# Side-chain replacements in a nanobody against a polymerase beta nucleotidyltransferase domain

The target is a polymerase beta nucleotidyltransferase domain-containing protein from Pseudomonadota.

Target sequence: MNPDVSAAHKLIRCSLPPEAAKLWLFGSRARGDARRWSDIDIAVEPLRRLPPGLLAELREMLAESSLLLDVDLVDLSAASPALRNVIKEEGIAWND

Starting nanobody, numbered sequentially along the chain: EVQLVESGGGLVQAGGSLRLSCVASGITIRNDAMAWYRQPPGNERDWVATILDGETFYADSVKGRFTVSRDNAKNTLYLQMNSLEPEDTATYYCWDEDAEIWGQGTLVTVSS

Here is the predicted structure of the unmutated complex.
Amino acid sequence: MNPDVSAAHKLIRCSLPPEAAKLWLFGSRARGDARRWSDIDIAVEPLRRLPPGLLAELREMLAESSLLLDVDLVDLSAASPALRNVIKEEGIAWND
Amino acid sequence: EVQLVESGGGLVQAGGSLRLSCVASGITIRNDAMAWYRQPPGNERDWVATILDGETFYADSVKGRFTVSRDNAKNTLYLQMNSLEPEDTATYYCWDEDAEIWGQGTLVTVSS
Repeated sequence: MNPDVSAAHKLIRCSLPPEAAKLWLFGSRARGDARRWSDIDIAVEPLRRLPPGLLAELREMLAESSLLLDVDLVDLSAASPALRNVIKEEGIAWND
Repeated sequence: EVQLVESGGGLVQAGGSLRLSCVASGITIRNDAMAWYRQPPGNERDWVATILDGETFYADSVKGRFTVSRDNAKNTLYLQMNSLEPEDTATYYCWDEDAEIWGQGTLVTVSS
């Protein structure tokens, strides 16, 4: 596993423990056509109401971290029907 | 048995300081991703701070006032809380992401 992918998962899970949200990997890394430099596309499926602003803080934290790869976080509860279908079709559970 | 045990909570006046400890047993926390959370009375648990690979991250509400650190020799995670405000009143929990366990919590009450 790419070290940045592993570190991103841990950082996200520190703010979103398993009882708070399911995580889904999607995009090129889920399809298996990712390059080394491909973004890490993550969908967050809340299991309960998340604190307001938490995802914005998490995105800022990821952007300010030492990660080399860009991490895209999508709130699945606010996602378009089209994006929800993409994740349903190709998403890989990214849980512990 | 794997456990995290928080301590150091108590009653403190606004502007004061407290240092919380989270002692791990049954695991070594040296390389674990770990976090502090707090649960204000009647509310959900809110993320406070994270330590991962020597980097530390803080919720906006505590930046500049709280510092997370780890002492590997003592297998202990710390939260130094300065310039405490009544809004910091909560039960504070430590979380070990790698082990996926919570501590029991320690109560911090900040009075006016």

Every structure and every verdict on binding here comes from computation, not measurement.

## 1. Glu55→Lys and Phe57→Trp

Together, Glu55→Lys and Phe57→Trp in the binder are expected to lower affinity sharply relative to the starting design, our initial template. In that template's CDR2, Glu55 hydrogen-bonds to target Ser66, including its backbone, while Phe57 rests on target Leu11, Met61 and Ser65. The mutant has no reliable pose. Lysine cannot accept hydrogen bonds as a carboxylate does, and tryptophan may be too large, so either could be responsible.

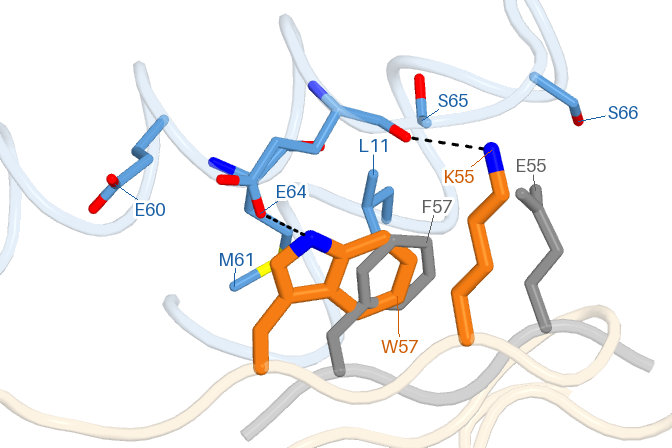
Phe57→Trp and Glu55→Lys near target Leu11, Met61, Ser65 and Ser66, with old side chains gray, new ones orange and target residues blue. Here and below, any dashes link polar atoms that lie close in one sampled model; the text follows the consensus of the predictions, so the two can differ.

## 2. Ala33→Leu and Asp98→Leu

With Ala33→Leu and Asp98→Leu, the binder's predicted hold on the target is much weaker. Both original residues meet target Lys10, Ala33 through packing and Asp98 through a salt bridge. Two leucines would put greasy bulk around that charged side chain, which may explain why no convincing complex emerges.

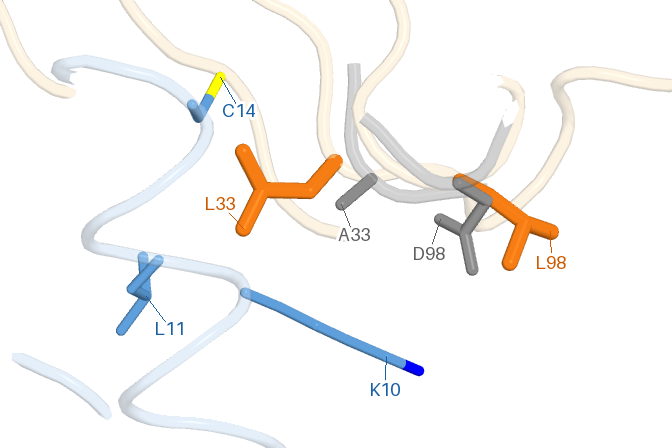
Ala33→Leu and Asp98→Leu beside target Lys10, Leu11 and Cys14.

## 3. Leu52→Thr and Glu97→Leu

Incorporating Leu52→Thr and Glu97→Leu is predicted to reduce affinity greatly. The template's Leu52 covers target Lys10 and Leu11, and its Glu97 lies against target Lys10, Arg13 and Cys14. The mutant cannot be placed with confidence. Threonine offers less nonpolar surface, while branched leucine may fit poorly along this helix.

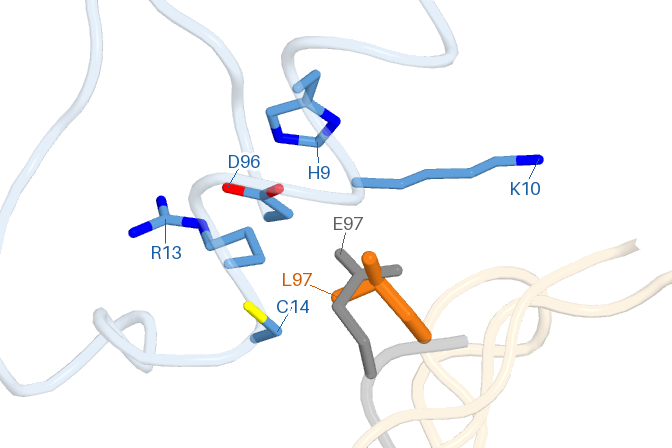
Glu97→Leu near target Lys10, Arg13 and Cys14.

## 4. Ala33→Gln and Thr50→Gln

Next to the template, the Ala33→Gln, Thr50→Gln mutant is modelled as binding far worse. Binder Ala33 and Thr50 are short residues that touch target Lys10 and Cys14, respectively. No trustworthy pose remains, perhaps because there is too little room against the helix for long, polar glutamines.

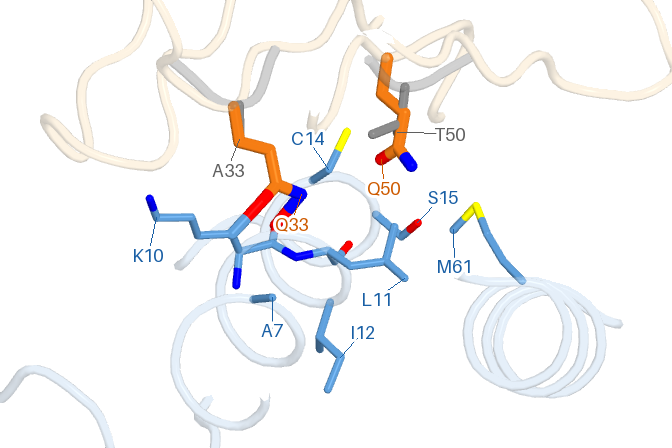
Ala33→Gln and Thr50→Gln near target Lys10, Leu11 and Cys14.

## 5. Asp98→Glu and Ala99→Ser

With the template as the baseline, Asp98→Glu plus Ala99→Ser raises predicted affinity by a large margin. The contacts do not explain why. Binder residue 98 gives up its salt bridge to target Lys10, and residue 99 has no consistent contact before or after. Binder Glu97 also loses touch with target Arg13 and Cys14. An effect on the shape of CDR3 is conceivable but unproven. This mutant becomes the template.

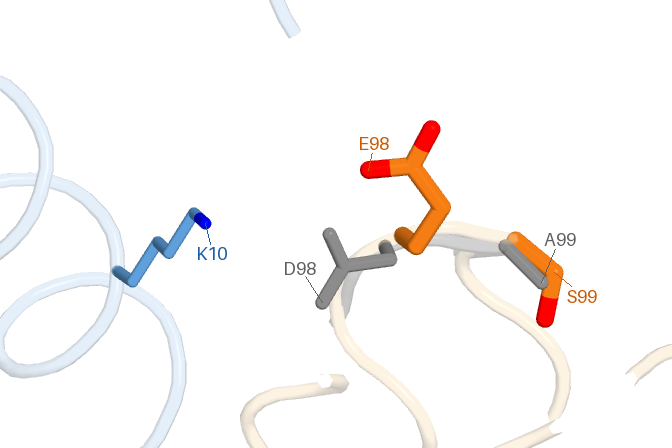
Asp98→Glu and Ala99→Ser with target Lys10.

## 6. Glu55→Asp, Glu97→Ala and Glu98→Asp

Glu55→Asp, Glu97→Ala and Glu98→Asp in the binder are together expected to raise affinity. The shorter Asp55 keeps the hydrogen bonds to target Ser66 and now packs against Ser65. Ala97 settles on target Arg13 and Cys14, whereas the glutamate touched Lys10. The restored Asp98 again forms a salt bridge with that lysine.

Elsewhere, binder Trp95 gains a hydrogen bond to the backbone of target Arg13. In exchange, binder Leu52 leaves target Lys10 and Leu11, and binder Asp60 loses a backbone hydrogen bond to target Glu57. Shorter side chains may let CDR3 sit closer to the helix, though no replacement is isolated. All three carry forward.

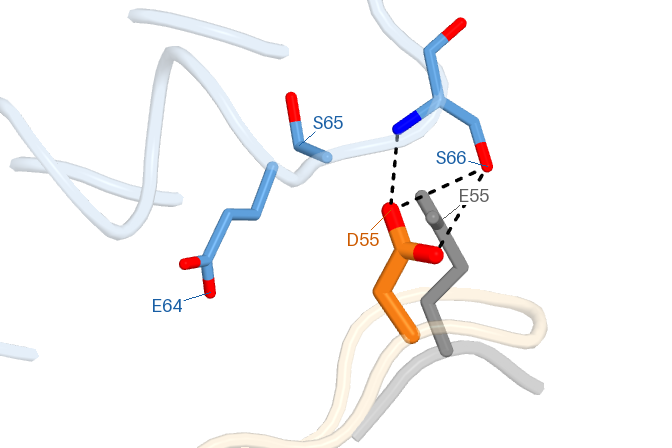
Glu55→Asp beside target Glu64, Ser65 and Ser66.

## 7. Thr50→Ser, Asp55→Glu and Phe57→Leu

In the Thr50→Ser, Asp55→Glu, Phe57→Leu mutant, the computed hold on the target is far weaker, and the pose is uncertain. Serine removes a methyl group near target Cys14, and leucine removes the ring covering target Leu11, Met61 and Ser65. Earlier templates accommodate Glu55, so reduced packing is the likelier explanation.

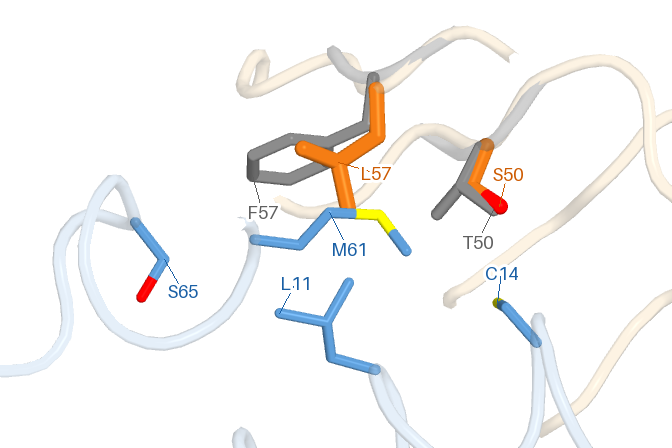
Phe57→Leu and Thr50→Ser laid onto the template's pose, near target Leu11, Cys14, Met61 and Ser65.

## 8. Thr50→Asp and Leu52→Lys

Incorporating Thr50→Asp and Leu52→Lys is expected to cut affinity steeply. In the current template, Thr50 touches target Cys14 and Leu52 touches target Ala7. The mutant finds no dependable binding mode. Burying charges against these uncharged residues would cost hydration, and the new lysine could also be repelled by target Lys10.

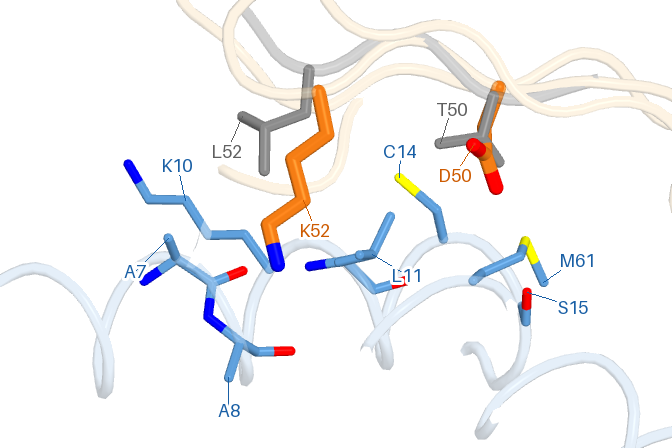
Leu52→Lys and Thr50→Asp laid onto the template's pose, near target Ala7, Lys10, Leu11 and Cys14.

## 9. Ala35→Gly and Asp55→Leu

Compared with the template, the Ala35→Gly, Asp55→Leu mutant is predicted to bind much worse, with no well-defined pose. Glycine deletes the binder methyl that meets target Cys14 and may loosen the strand. Leucine resembles aspartate in shape, but its side chain cannot hydrogen-bond to target Ser66. Either loss could matter.

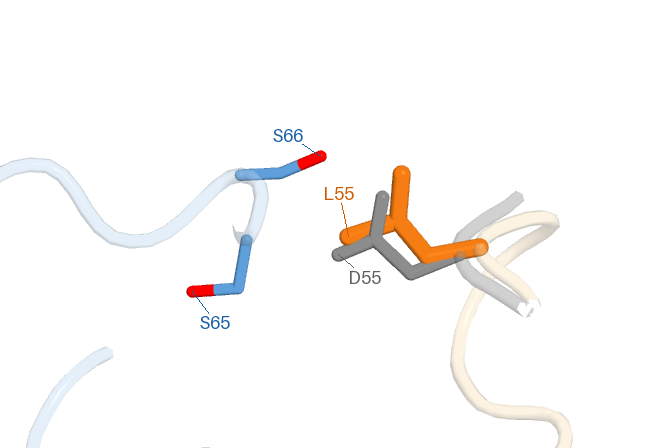
Asp55→Leu laid onto the template's pose, beside target Ser65 and Ser66.

## 10. Trp95→Val and Ala97→Tyr

Against the template, Trp95→Val with Ala97→Tyr lowers computed affinity drastically. Binder Trp95 spans target Cys14, Pro17 and Pro18 and hydrogen-bonds to the Arg13 backbone, and valine can match neither role. Tyrosine adds a ring where alanine fits against target Arg13 and Cys14. The model cannot settle on a complex, plausibly because of a gap at one position and crowding at the other.

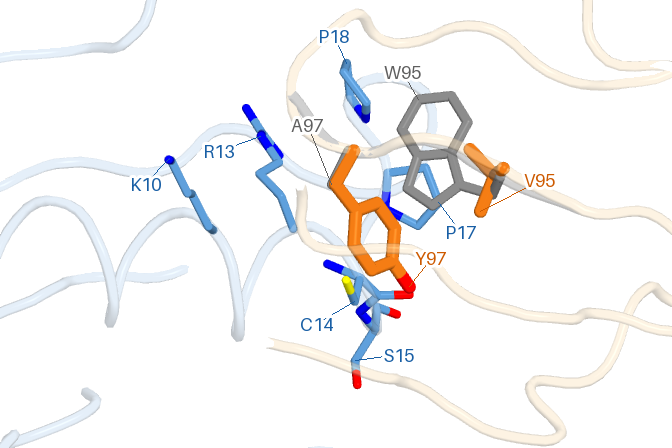
Ala97→Tyr and Trp95→Val laid onto the template's pose, near target Arg13, Cys14, Pro17 and Pro18.

## 11. Asp55→Glu and Ala97→His

Asp55→Glu and Ala97→His in the binder are expected to lower affinity considerably. Glu55 retains the hydrogen bonds to target Ser66 but no longer packs on Ser65. His97 touches target Lys10 and Arg13, giving up alanine's contact with Cys14.

Binder Trp95 loses its hydrogen bond to the target Arg13 backbone, and binder Asp98 stops packing against target Lys10. Binder Tyr37 and Trp47 pick up target Ser15, and binder Leu52 picks up Lys10, apparently without compensating. This partly undoes the changes seen in mutant 6 and suggests that short side chains suit these positions.

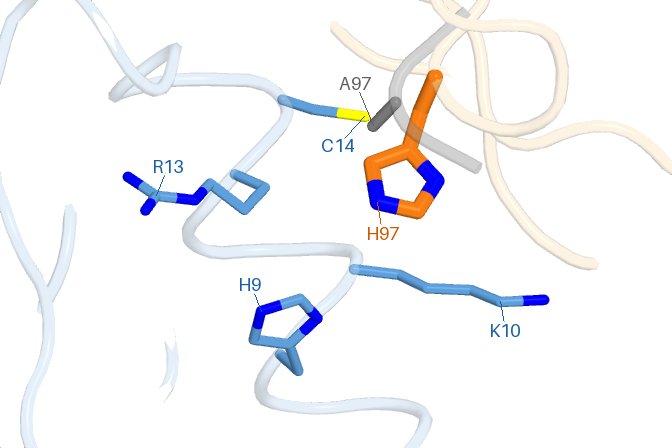
Ala97→His near target Lys10, Arg13 and Cys14.

## 12. Leu52→Trp, Asp55→Arg and Phe57→Val

With Leu52→Trp, Asp55→Arg and Phe57→Val, the binder's predicted grip is far weaker, and no credible pose is found. Tryptophan adds bulk by target Ala7, arginine replaces the hydrogen-bond acceptor at target Ser66, and valine is probably too short to span target Leu11, Met61 and Ser65. Their effects cannot be separated.

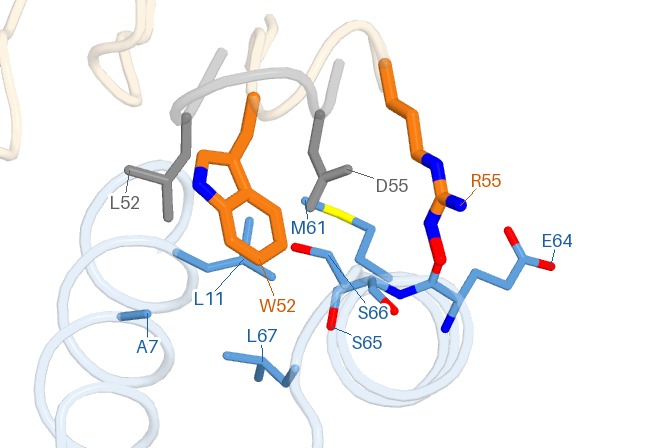
Leu52→Trp and Asp55→Arg near target Ala7, Leu11, Ser65 and Ser66.

## 13. Ala33→Val and Thr50→Phe

Incorporating Ala33→Val and Thr50→Phe is predicted to reduce affinity severely. The binder adopts a different pose, in which these positions leave target Lys10 and Cys14. Val33 now meets target Arg48 and Pro51, and Phe50 meets target Pro51 and Leu54. The relocation suggests that the original site cannot accommodate the added bulk.

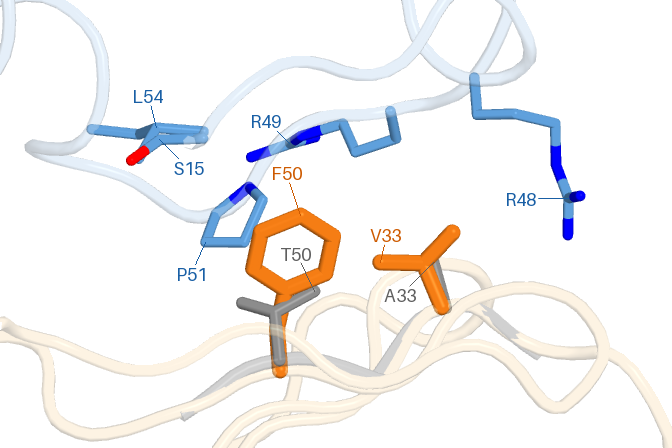
Thr50→Phe and Ala33→Val near target Arg48, Pro51 and Leu54, with the old binder laid onto the new pose.

## 14. Asp55→Val and Asp98→Ser

Next to the template, the Asp55→Val, Asp98→Ser mutant is computed to bind far worse and lacks a reliable pose. Valine cannot keep the side-chain hydrogen bonds to target Ser66, and serine cannot form a salt bridge with target Lys10. Mutant 5 does well without that bridge, which makes position 55 the stronger suspect, although this is only an inference.

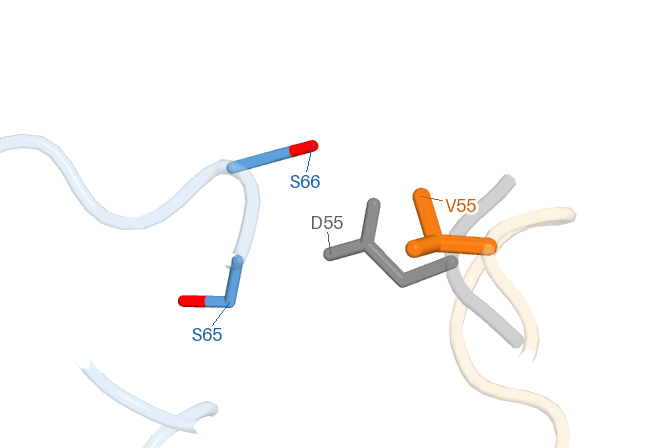
Asp55→Val laid onto the template's pose, beside target Ser65 and Ser66.

## 15. Phe57→Leu and Tyr58→Leu

Taking the template as the baseline, Phe57→Leu with Tyr58→Leu lowers predicted affinity greatly, leaving the pose unresolved. Binder Tyr58 only grazes target Glu57, whereas binder Phe57 covers target Leu11, Met61 and Ser65. As in mutant 7, leucine seems a poor substitute for that flat ring, though removing Tyr58 might also disturb the nanobody's own packing.

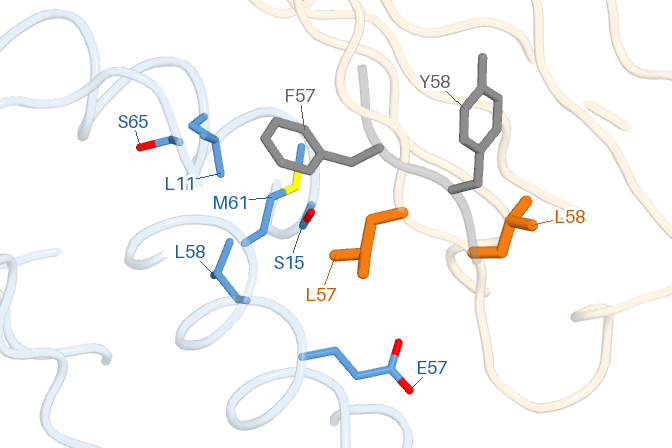
Phe57→Leu and Tyr58→Leu near target Leu11, Glu57, Met61 and Ser65.

## 16. Tyr58→Phe and Glu100→Lys

Tyr58→Phe and Glu100→Lys in the binder are expected to raise affinity. Phe58, like the tyrosine, just brushes target Glu57. Lys100 keeps glutamate's contact with target Pro18 and adds packing and a salt bridge with target Asp96. Binder Leu52 also regains target Leu11. Reversing the charge beside an acidic target residue is the natural explanation, but it is not tested alone. Both replacements join the template.

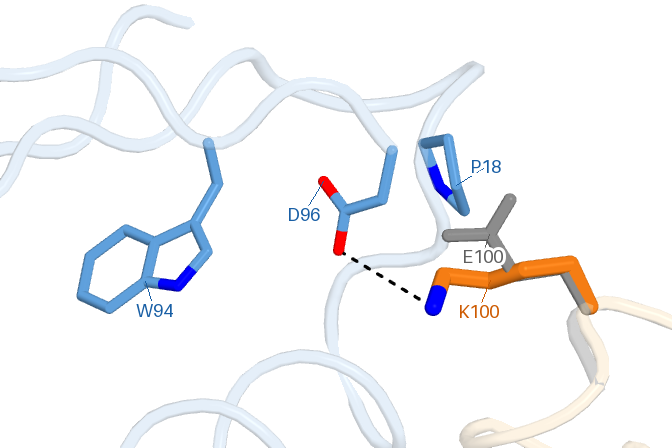
Glu100→Lys near target Pro18, Trp94 and Asp96.

## 17. Asn31→Phe and Ala33→Gly

In the Asn31→Phe, Ala33→Gly mutant, the predicted hold on the target is much weaker. Binder position 31 makes no lasting contact either way. Gly33 loses alanine's packing on target Lys10 and only skims Cys14. Binder Asp32 gains a salt bridge to target Lys10 and binder Leu52 touches it too, but binder Lys100 loses its bridge to target Asp96. Removing the methyl may shift the fit, and a new salt bridge is evidently no guarantee of improvement.

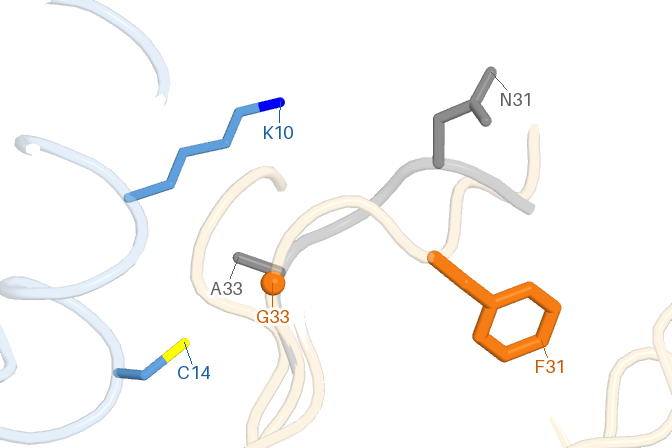
Ala33→Gly and Asn31→Phe near target Lys10 and Cys14.

## What this target wants from a binder

The best design is mutant 16, which has a confidently modelled interface and is predicted to bind far better than the starting nanobody. Its net replacements are Glu55→Asp, Tyr58→Phe, Glu97→Ala, Ala99→Ser and Glu100→Lys.

Final sequence: EVQLVESGGGLVQAGGSLRLSCVASGITIRNDAMAWYRQPPGNERDWVATILDGDTFFADSVKGRFTVSRDNAKNTLYLQMNSLEPEDTATYYCWDADSKIWGQGTLVTVSS

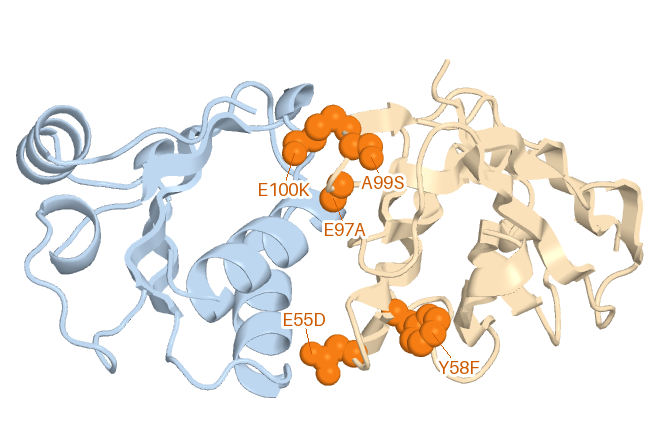
The final complex, with the target pale blue, the binder pale orange and side chains that differ from the start as orange spheres.

The predictions favor a close fit around the target helix bearing Lys10, Arg13 and Cys14. That means compact binder residues at Ala33, Ala35, Thr50 and Ala97, with Leu52 covering target Ala7 and Leu11.

Aromatic residues surround this center. Binder Phe57 lies on target Leu11, Met61 and Ser65, while binder Trp95 covers target Cys14, Pro17 and Pro18 and bonds to the Arg13 backbone. The framework's Tyr37, Trp47 and Trp102 also make contacts, but are never varied.

At the edges, the predictions favor a short carboxylate at binder position 55 for target Ser66 and a lysine at 100 for target Asp96. Position 98 is acidic in every template, though its bridge to target Lys10 appears dispensable.

They disfavor bulk or buried charge against the central helix, glycine in place of the contacting alanines, smaller side chains at binder positions 57 and 95, and nonpolar or basic ones at 55. Since every mutant combines replacements, these preferences are inferred from patterns across mutants.